Mutating a nanobody against a ribonuclease P protein

The target is the ribonuclease P protein component from Candidatus Woesebacteria: MLPHRYSLAQEREFARVKKEGKTLQSESFGASFIYEGENIPSRFGFIVSNKISKLAVERNRIKRAMKEGVRGMLEKVDFGFLAVFFAKPTATKRTGEEITNEVKEVITKII

The starting binder is a nanobody: EVQLVESGGGLVQAGGSLRLSCVASGINVEDHRLAWYRQPPGNERDWVATIIKDFTAYADSVKGRFTVSRDNAKNTLYLQMNSLEPEDTATYYCWDRNNNIWGQGTLVTVSS

The predicted pose of the binder on its target:
Amino acid sequence: MLPHRYSLAQEREFARVKKEGKTLQSESFGASFIYEGENIPSRFGFIVSNKISKLAVERNRIKRAMKEGVRGMLEKVDFGFLAVFFAKPTATKRTGEEITNEVKEVITKII
Amino acid sequence: EVQLVESGGGLVQAGGSLRLSCVASGINVEDHRLAWYRQPPGNERDWVATIIKDFTAYADSVKGRFTVSRDNAKNTLYLQMNSLEPEDTATYYCWDRNNNIWGQGTLVTVSS
Repeated sequence: MLPHRYSLAQEREFARVKKEGKTLQSESFGASFIYEGENIPSRFGFIVSNKISKLAVERNRIKRAMKEGVRGMLEKVDFGFLAVFFAKPTATKRTGEEITNEVKEVITKII
Repeated sequence: EVQLVESGGGLVQAGGSLRLSCVASGINVEDHRLAWYRQPPGNERDWVATIIKDFTAYADSVKGRFTVSRDNAKNTLYLQMNSLEPEDTATYYCWDRNNNIWGQGTLVTVSS
């Protein structure tokens, strides 16, 4: 489980990261990153809209898989980043493990 | 053994420019998270700038005046400092975040 202190909660912060961040694309999601400097802890947001799936169970599955990928990489990304992961419709066709591995690959490319 | 060696510091008048260098050994600068910090006299070490892959970030006090860069062939990190102010007077250090290794520092003095 990704600790709550790493959560990006404010709507203006999501909008800022989407607008100003560097975006990398994966099969199951897009991810946008801002680097703010060495003095702040990282925070991460995960968006799985109703357009991805009407089923809350499915949206939660995708969201948890993305969170697990970040948790597994925290030693490398725990400071300086604001990031938002935006699920794609293709995420519904991918396993949780596949989505988690995609997140790890994206983070590896950033660092 | 990882070593970082800063150079390029000196005395410069306000409004002037300097370029600091940090030559690395034991690592490849292109693969590491590298930063510049500075320690003003009698104060704590403050973050100045960081370079990670395609990302750069700067402290607010130096944005628009300082530029961090690297030369992978020379295995060197640079800090270009323009429009220097007396408040920029400090010992400047490079830092390899991956190994938590610091250089010895290079003193920059900006006179009014």

The site combines hydrophobic strand residues (F33, Y35, F81), the target's final isoleucines (I110, I111), lysine K22 and acidic loop residues (E38, D78). The binder's CDR2 loop covers the hydrophobic patch, CDR3 meets the acids, and framework W47 rests on target G37 and E38. Numbering is sequential along each chain and follows no antibody scheme. All structures and binding effects here are computed, not measured. Each variant is built on and compared with the baseline, the best design so far.

What happens when two charged CDR1 residues become tryptophans, in E30W and R33W?

Prediction: The variant ranks lower. Binder R33 only grazes the target, whereas W33 hydrogen-bonds to target Y35 and E38 and lies against Y35, F81 and I111. Position 30 makes no lasting contact either way. Binder D54 gains contact with target K22, but binder R97 loses its salt bridge to target E38, which may outweigh the gains.

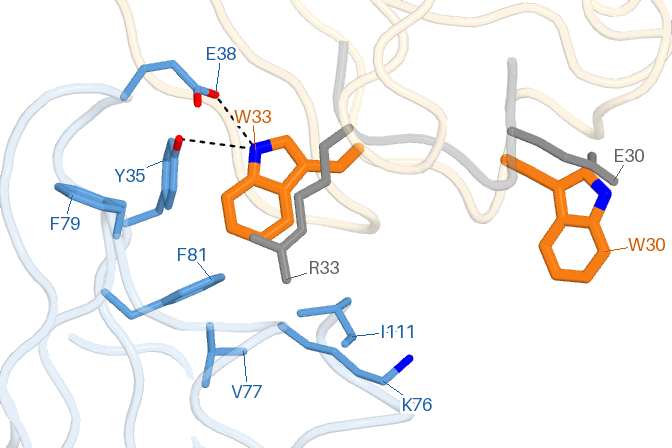
R33W and E30W, with old side chains in gray, new ones in orange, and target residues including Y35, E38 and F81 in blue. Throughout, dashed lines are the polar contacts of just the one model drawn; the description keeps to bonds found in a majority of the models.

How does CDR2 respond to a pair of glutamines, D54Q and F55Q?

Prediction: These mutations are expected to hurt. Binder D54 only brushes target K22, but F55 nestles among target K22, F33, Y35, F81 and I110. The variant cannot be placed reliably, so its contacts are unknown. A polar amide probably substitutes poorly for a ring in this hydrophobic patch.

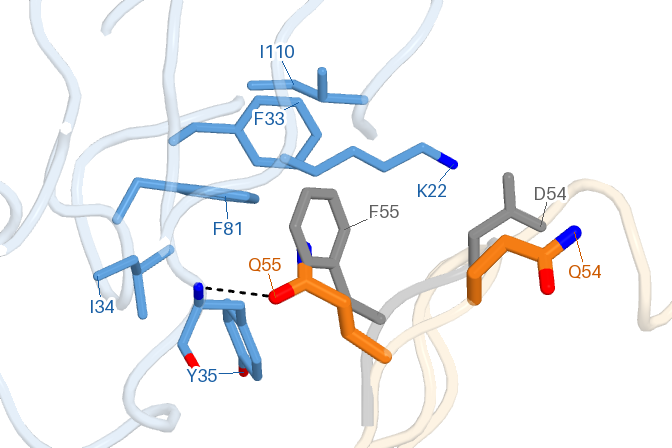
F55Q and D54Q, shown with target K22, F33, Y35, F81 and I110.

What about I52L and A57Y, which reshape one CDR2 side chain and enlarge another?

Prediction: Modelled binding is weaker. In the baseline, both positions touch target Y35, and I52 also reaches target F81 and I111. No dependable bound structure emerges for the variant, so crowding around Y35 is only a possibility.

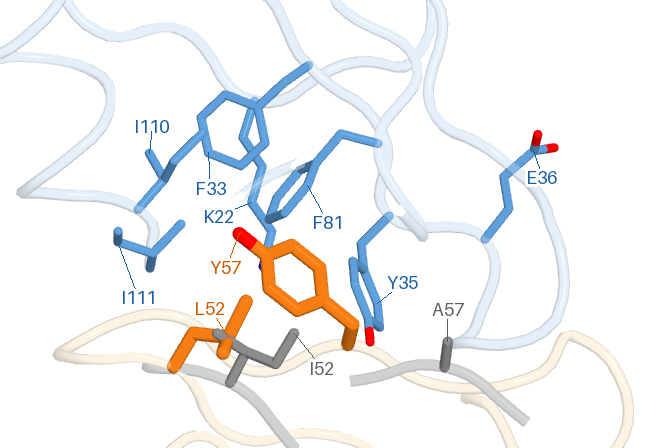
I52L and A57Y, shown with target Y35, E36, F81 and I111.

What if two arginines turn hydrophobic, through R33L in CDR1 and R97F in CDR3?

Prediction: The variant ranks far lower. Binder R33 has little contact to lose, but R97 forms salt bridges with target E38 and D78, which phenylalanine cannot make. Losing that charge is a plausible cause, although the new binding geometry is uncertain.

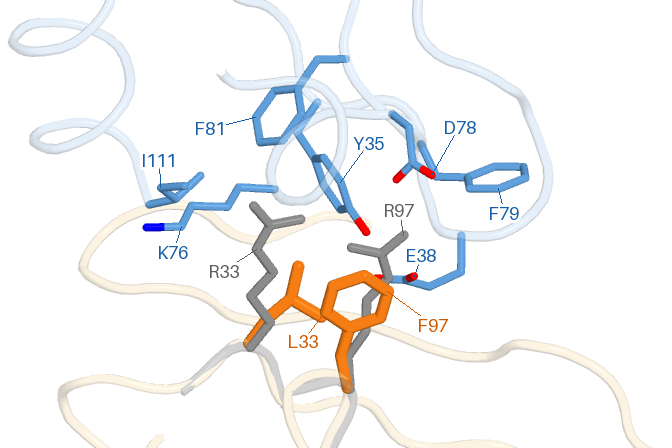
R97F and R33L laid onto the baseline's pose, with target E38, K76, D78 and F79.

How do T50K and F55M, both in CDR2, fare?

Prediction: The pair is computed to be strongly unfavorable. Binder T50 fits against target Y35 and hydrogen-bonds to E38. Lysine could complement that acid but may be too long, while methionine gives up the flat ring that F55 lays on the hydrophobic patch. Without a trustworthy pose, neither explanation can be checked.

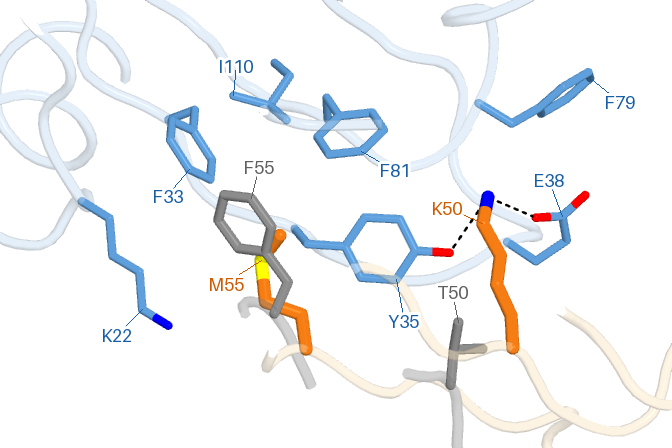
F55M and T50K, shown with target F33, Y35, E38 and F81.

Where do the CDR2 mutations T50N and I52M leave the design?

Prediction: Computed binding is greatly reduced. The original residues both contact target Y35, and both branch close to the backbone. Their more flexible replacements may fit that surface less snugly, though the variant's placement is unresolved.

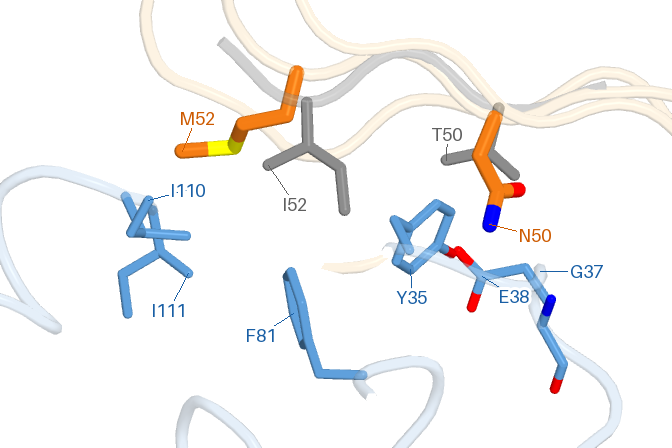
T50N and I52M laid onto the baseline's pose, with target Y35, E38, F81 and I111.

What follows from reversing a charge and adding a hydroxyl in CDR2, with D54K and F55Y?

Prediction: This variant ranks lower. Binder K54 gains a backbone hydrogen bond to target K22. Y55 keeps target K22, Y35 and I110 but loses F33 and F81, suggesting that the hydroxyl is awkward among those rings.

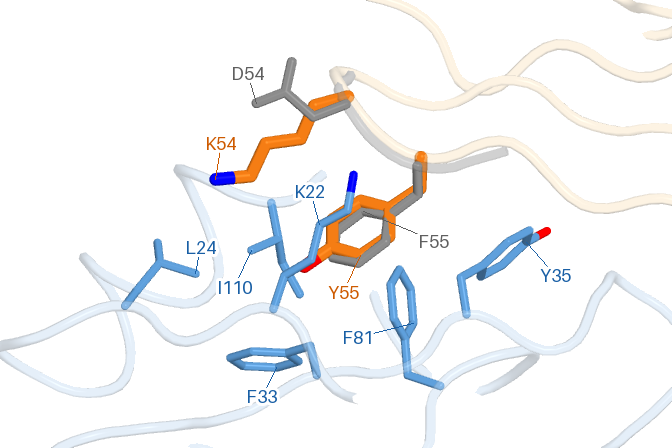
F55Y and D54K, shown with target K22, F33, Y35, F81 and I110.

What do tyrosines do in CDR2 and CDR3, as I52Y and W95Y?

Prediction: They are expected to hurt considerably. Binder I52 sits among target Y35, F81 and I111, where a tyrosine may be too bulky, and binder W95 leans on target E38. The variant has no convincing bound arrangement to show which change matters more.

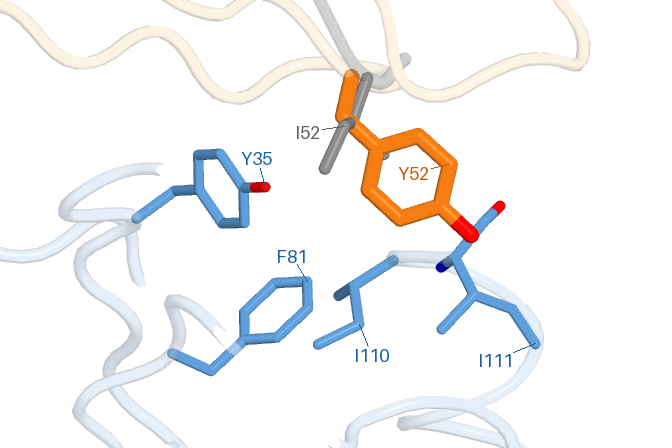
I52Y, shown with target Y35, F81, I110 and I111.

How does R33Y in CDR1 combine with A57L in CDR2?

Prediction: Modelled binding is much weaker. A lightly engaged arginine becomes aromatic, and the alanine against target Y35 grows. Space at position 57 may be limited, but the new contacts are too uncertain to tell.

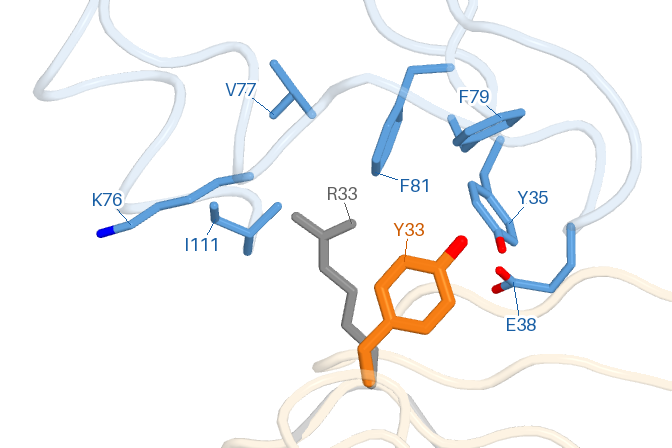
R33Y laid onto the baseline's pose, with target Y35, E38, K76 and F81.

What is the effect of R33L in CDR1 together with K53Y in CDR2?

Prediction: The design ranks far lower. Binder K53 lies along target I110 and I111 and hydrogen-bonds to the I111 backbone, while R33 makes only glancing contact. A rigid ring may not reproduce the lysine's fit, though no reliable pose shows this.

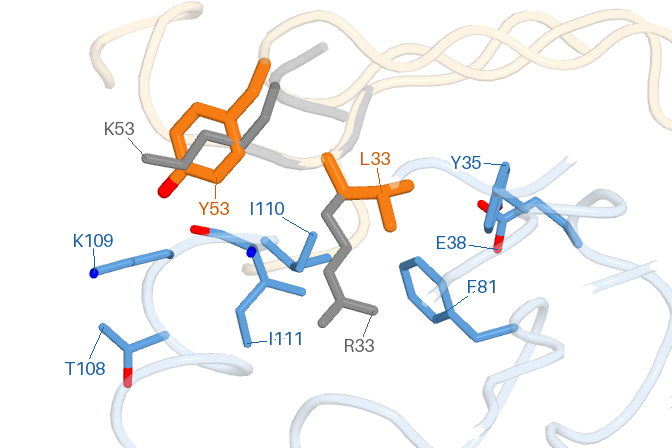
R33L and K53Y laid onto the baseline's pose, with target Y35, F81, I110 and I111.

What comes of D54M in CDR2 and N100S in CDR3?

Prediction: Modelled binding is much stronger, and this variant becomes the baseline. Where D54 only brushed target K22, M54 rests against K22, L24 and I110, with a backbone hydrogen bond to K22 and a backbone-to-backbone one with I110. Binder K53 gives up its contact with target I110 and its hydrogen bond to I111. Position 100 has no steady contact before or after, so methionine's wider hydrophobic coverage is the likelier cause, although it is not tested alone.

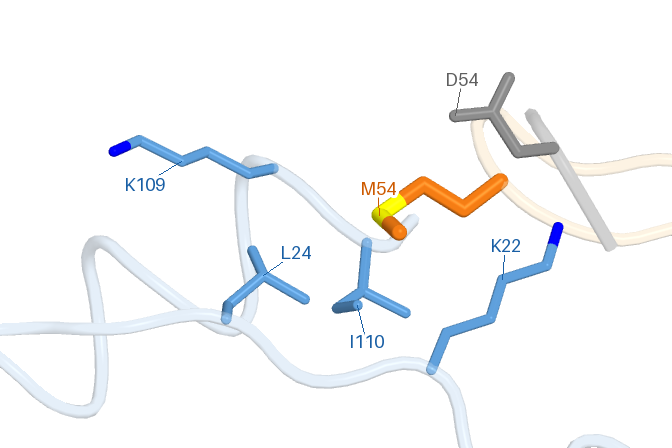
D54M, shown with target K22, L24, K109 and I110.

On this baseline, how do R33L in CDR1 and A57H in CDR2 perform?

Prediction: They are computed to be strongly unfavorable. In the new baseline, binder R33 touches target Y35, forms a salt bridge with E38 and hydrogen-bonds to the K76 and F79 backbones. L33 touches only target F79. Binder H57 keeps target Y35 and bonds to the E36 backbone, but framework W47 loses target G37, E38 and N39, perhaps because the larger histidine holds that loop away.

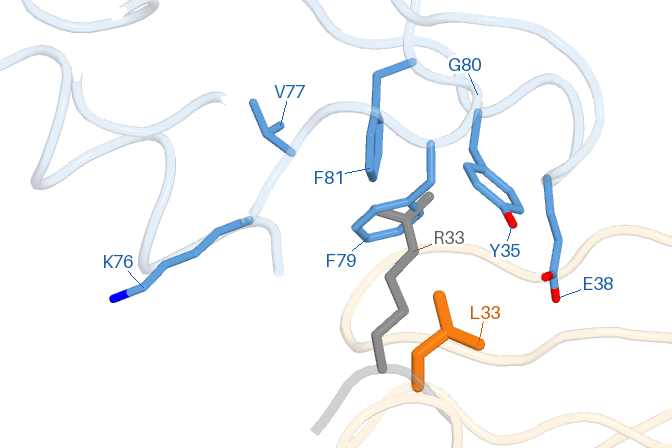
R33L, shown with target Y35, E38, K76 and F79.

What if CDR2 takes K53Q and F55W?

Prediction: The result ranks far lower. Binder W55 covers much the same patch as F55, exchanging target I34 for F81, while Q53 only skims target K109 and I111. Binder T50 gains a hydrogen bond to target Y35 and binder W95 gains contact with target E38, but M54 loses its backbone bond to target I110. CDR2 may therefore sit less well against the target's end.

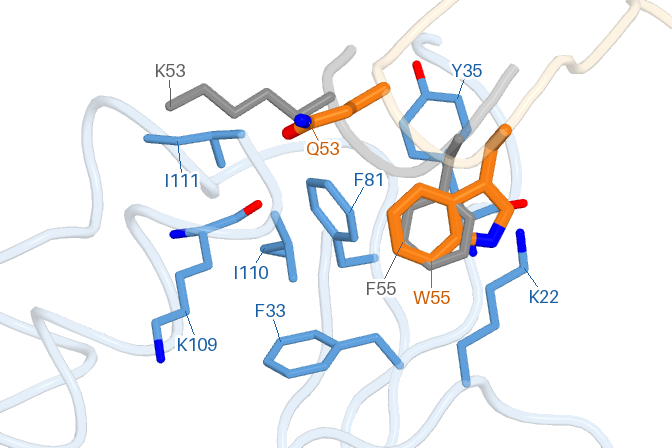
F55W and K53Q, shown with target F33, Y35, F81, I110 and I111.

How does the design respond to M54E in CDR2 and R97K in CDR3?

Prediction: Computed binding is reduced. Binder E54 still touches target K22 but loses L24, I110 and the backbone hydrogen bonds, consistent with a charge being unsuited to those hydrophobic neighbors. Binder K97 hardly reaches target E38, whereas R97 formed salt bridges with E38 and D78.

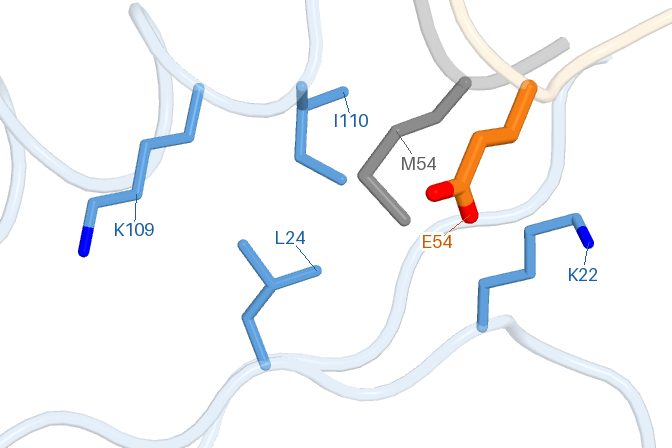
M54E, shown with target K22, L24, K109 and I110.

What happens when two CDR2 threonines are replaced, in T50I and T56Y?

Prediction: The mutations are expected to hurt badly. Binder I50 keeps target Y35 and adds E38, while Y56 finds no lasting partner. Despite some new packing elsewhere, binder R33 loses its bonds to target E38 and F79, and binder I52 loses target F81. A nonpolar group beside E38 may disturb the surrounding fit.

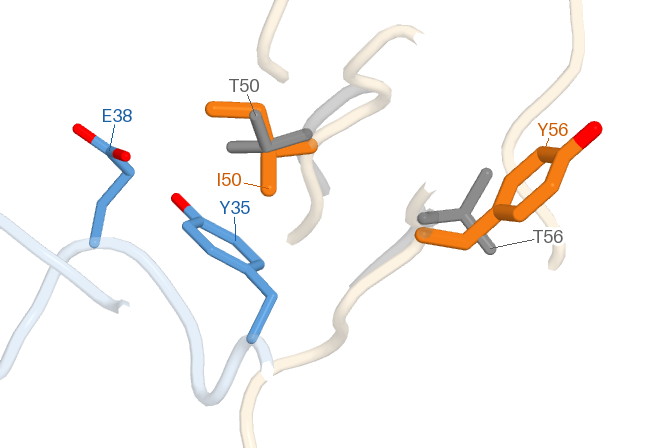
T50I and T56Y, shown with target Y35 and E38.

What about R33S in CDR1 with R97K in CDR3?

Prediction: The pair is expected to help, and it joins the baseline. Binder S33 gives up the arginine's polar bonds and merely grazes target I111. K97 loses target F79 but keeps the salt bridges to E38 and D78 and lies against E38 and K76, while binder A57 gains target E36. The same lysine scarcely engaged when paired with M54E, with R33 still present, so shrinking residue 33 may give it access to the acids.

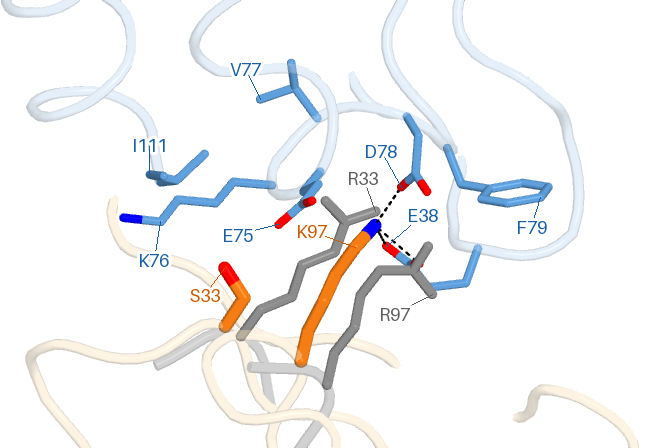
R97K and R33S, shown with target E38, K76, D78 and I111.

What do S33N and K97S do at those same positions?

Prediction: Modelled binding is far weaker, so the baseline stands. Binder S33 had little contact, whereas K97 paired with target E38 and D78. A short, neutral serine cannot form those salt bridges, a likely explanation even though the variant's pose is unsettled.

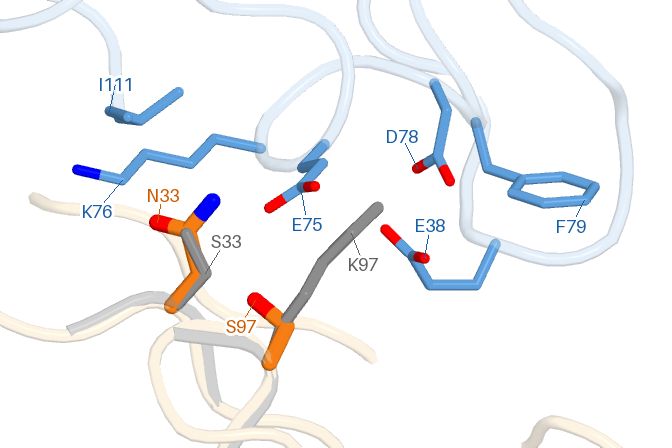
K97S and S33N laid onto the baseline's pose, with target E38, K76, D78 and I111.

The best design carries R33S, D54M, R97K and N100S. It ranks far higher than the start, and its interface is predicted with confidence.

Its sequence is: EVQLVESGGGLVQAGGSLRLSCVASGINVEDHSLAWYRQPPGNERDWVATIIKMFTAYADSVKGRFTVSRDNAKNTLYLQMNSLEPEDTATYYCWDKNNSIWGQGTLVTVSS

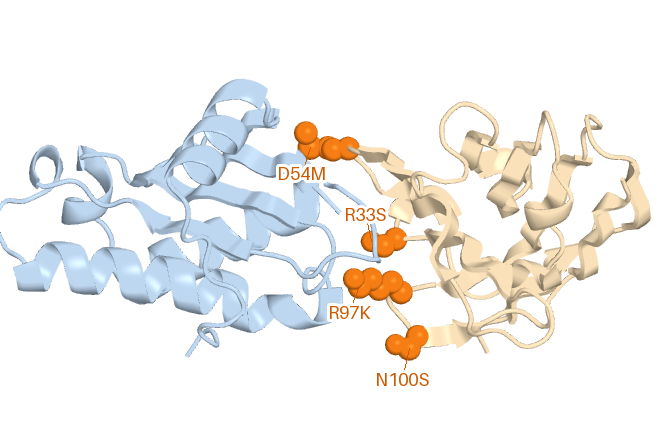
The whole final complex, with the target in pale blue, the binder in pale orange, and side chains that differ from the start as orange spheres.

Against this target, the predictions favor a closely fitted, largely hydrophobic CDR2. Binder I52 meets target Y35, F81 and I111, and F55 lays an unsubstituted ring against target F33, Y35 and I110. A flexible, nonpolar M54 reaches target K22, L24 and I110 while making backbone hydrogen bonds. Small binder residues T50 and A57 adjoin target Y35, and binder K53 rests on target I111.

At the acidic loops, the predictions favor a long, positive side chain at binder position 97 to pair with target E38 and D78, best here as lysine alongside serine at 33. Binder W47 and W95 add aromatic packing around target E38. Variants that remove the charge at 97, enlarge 50 or 57, put a charge back at 54, or replace I52, K53 or F55 all rank lower. Because every mutation is tried with a partner, these are patterns to avoid rather than verdicts on single residues.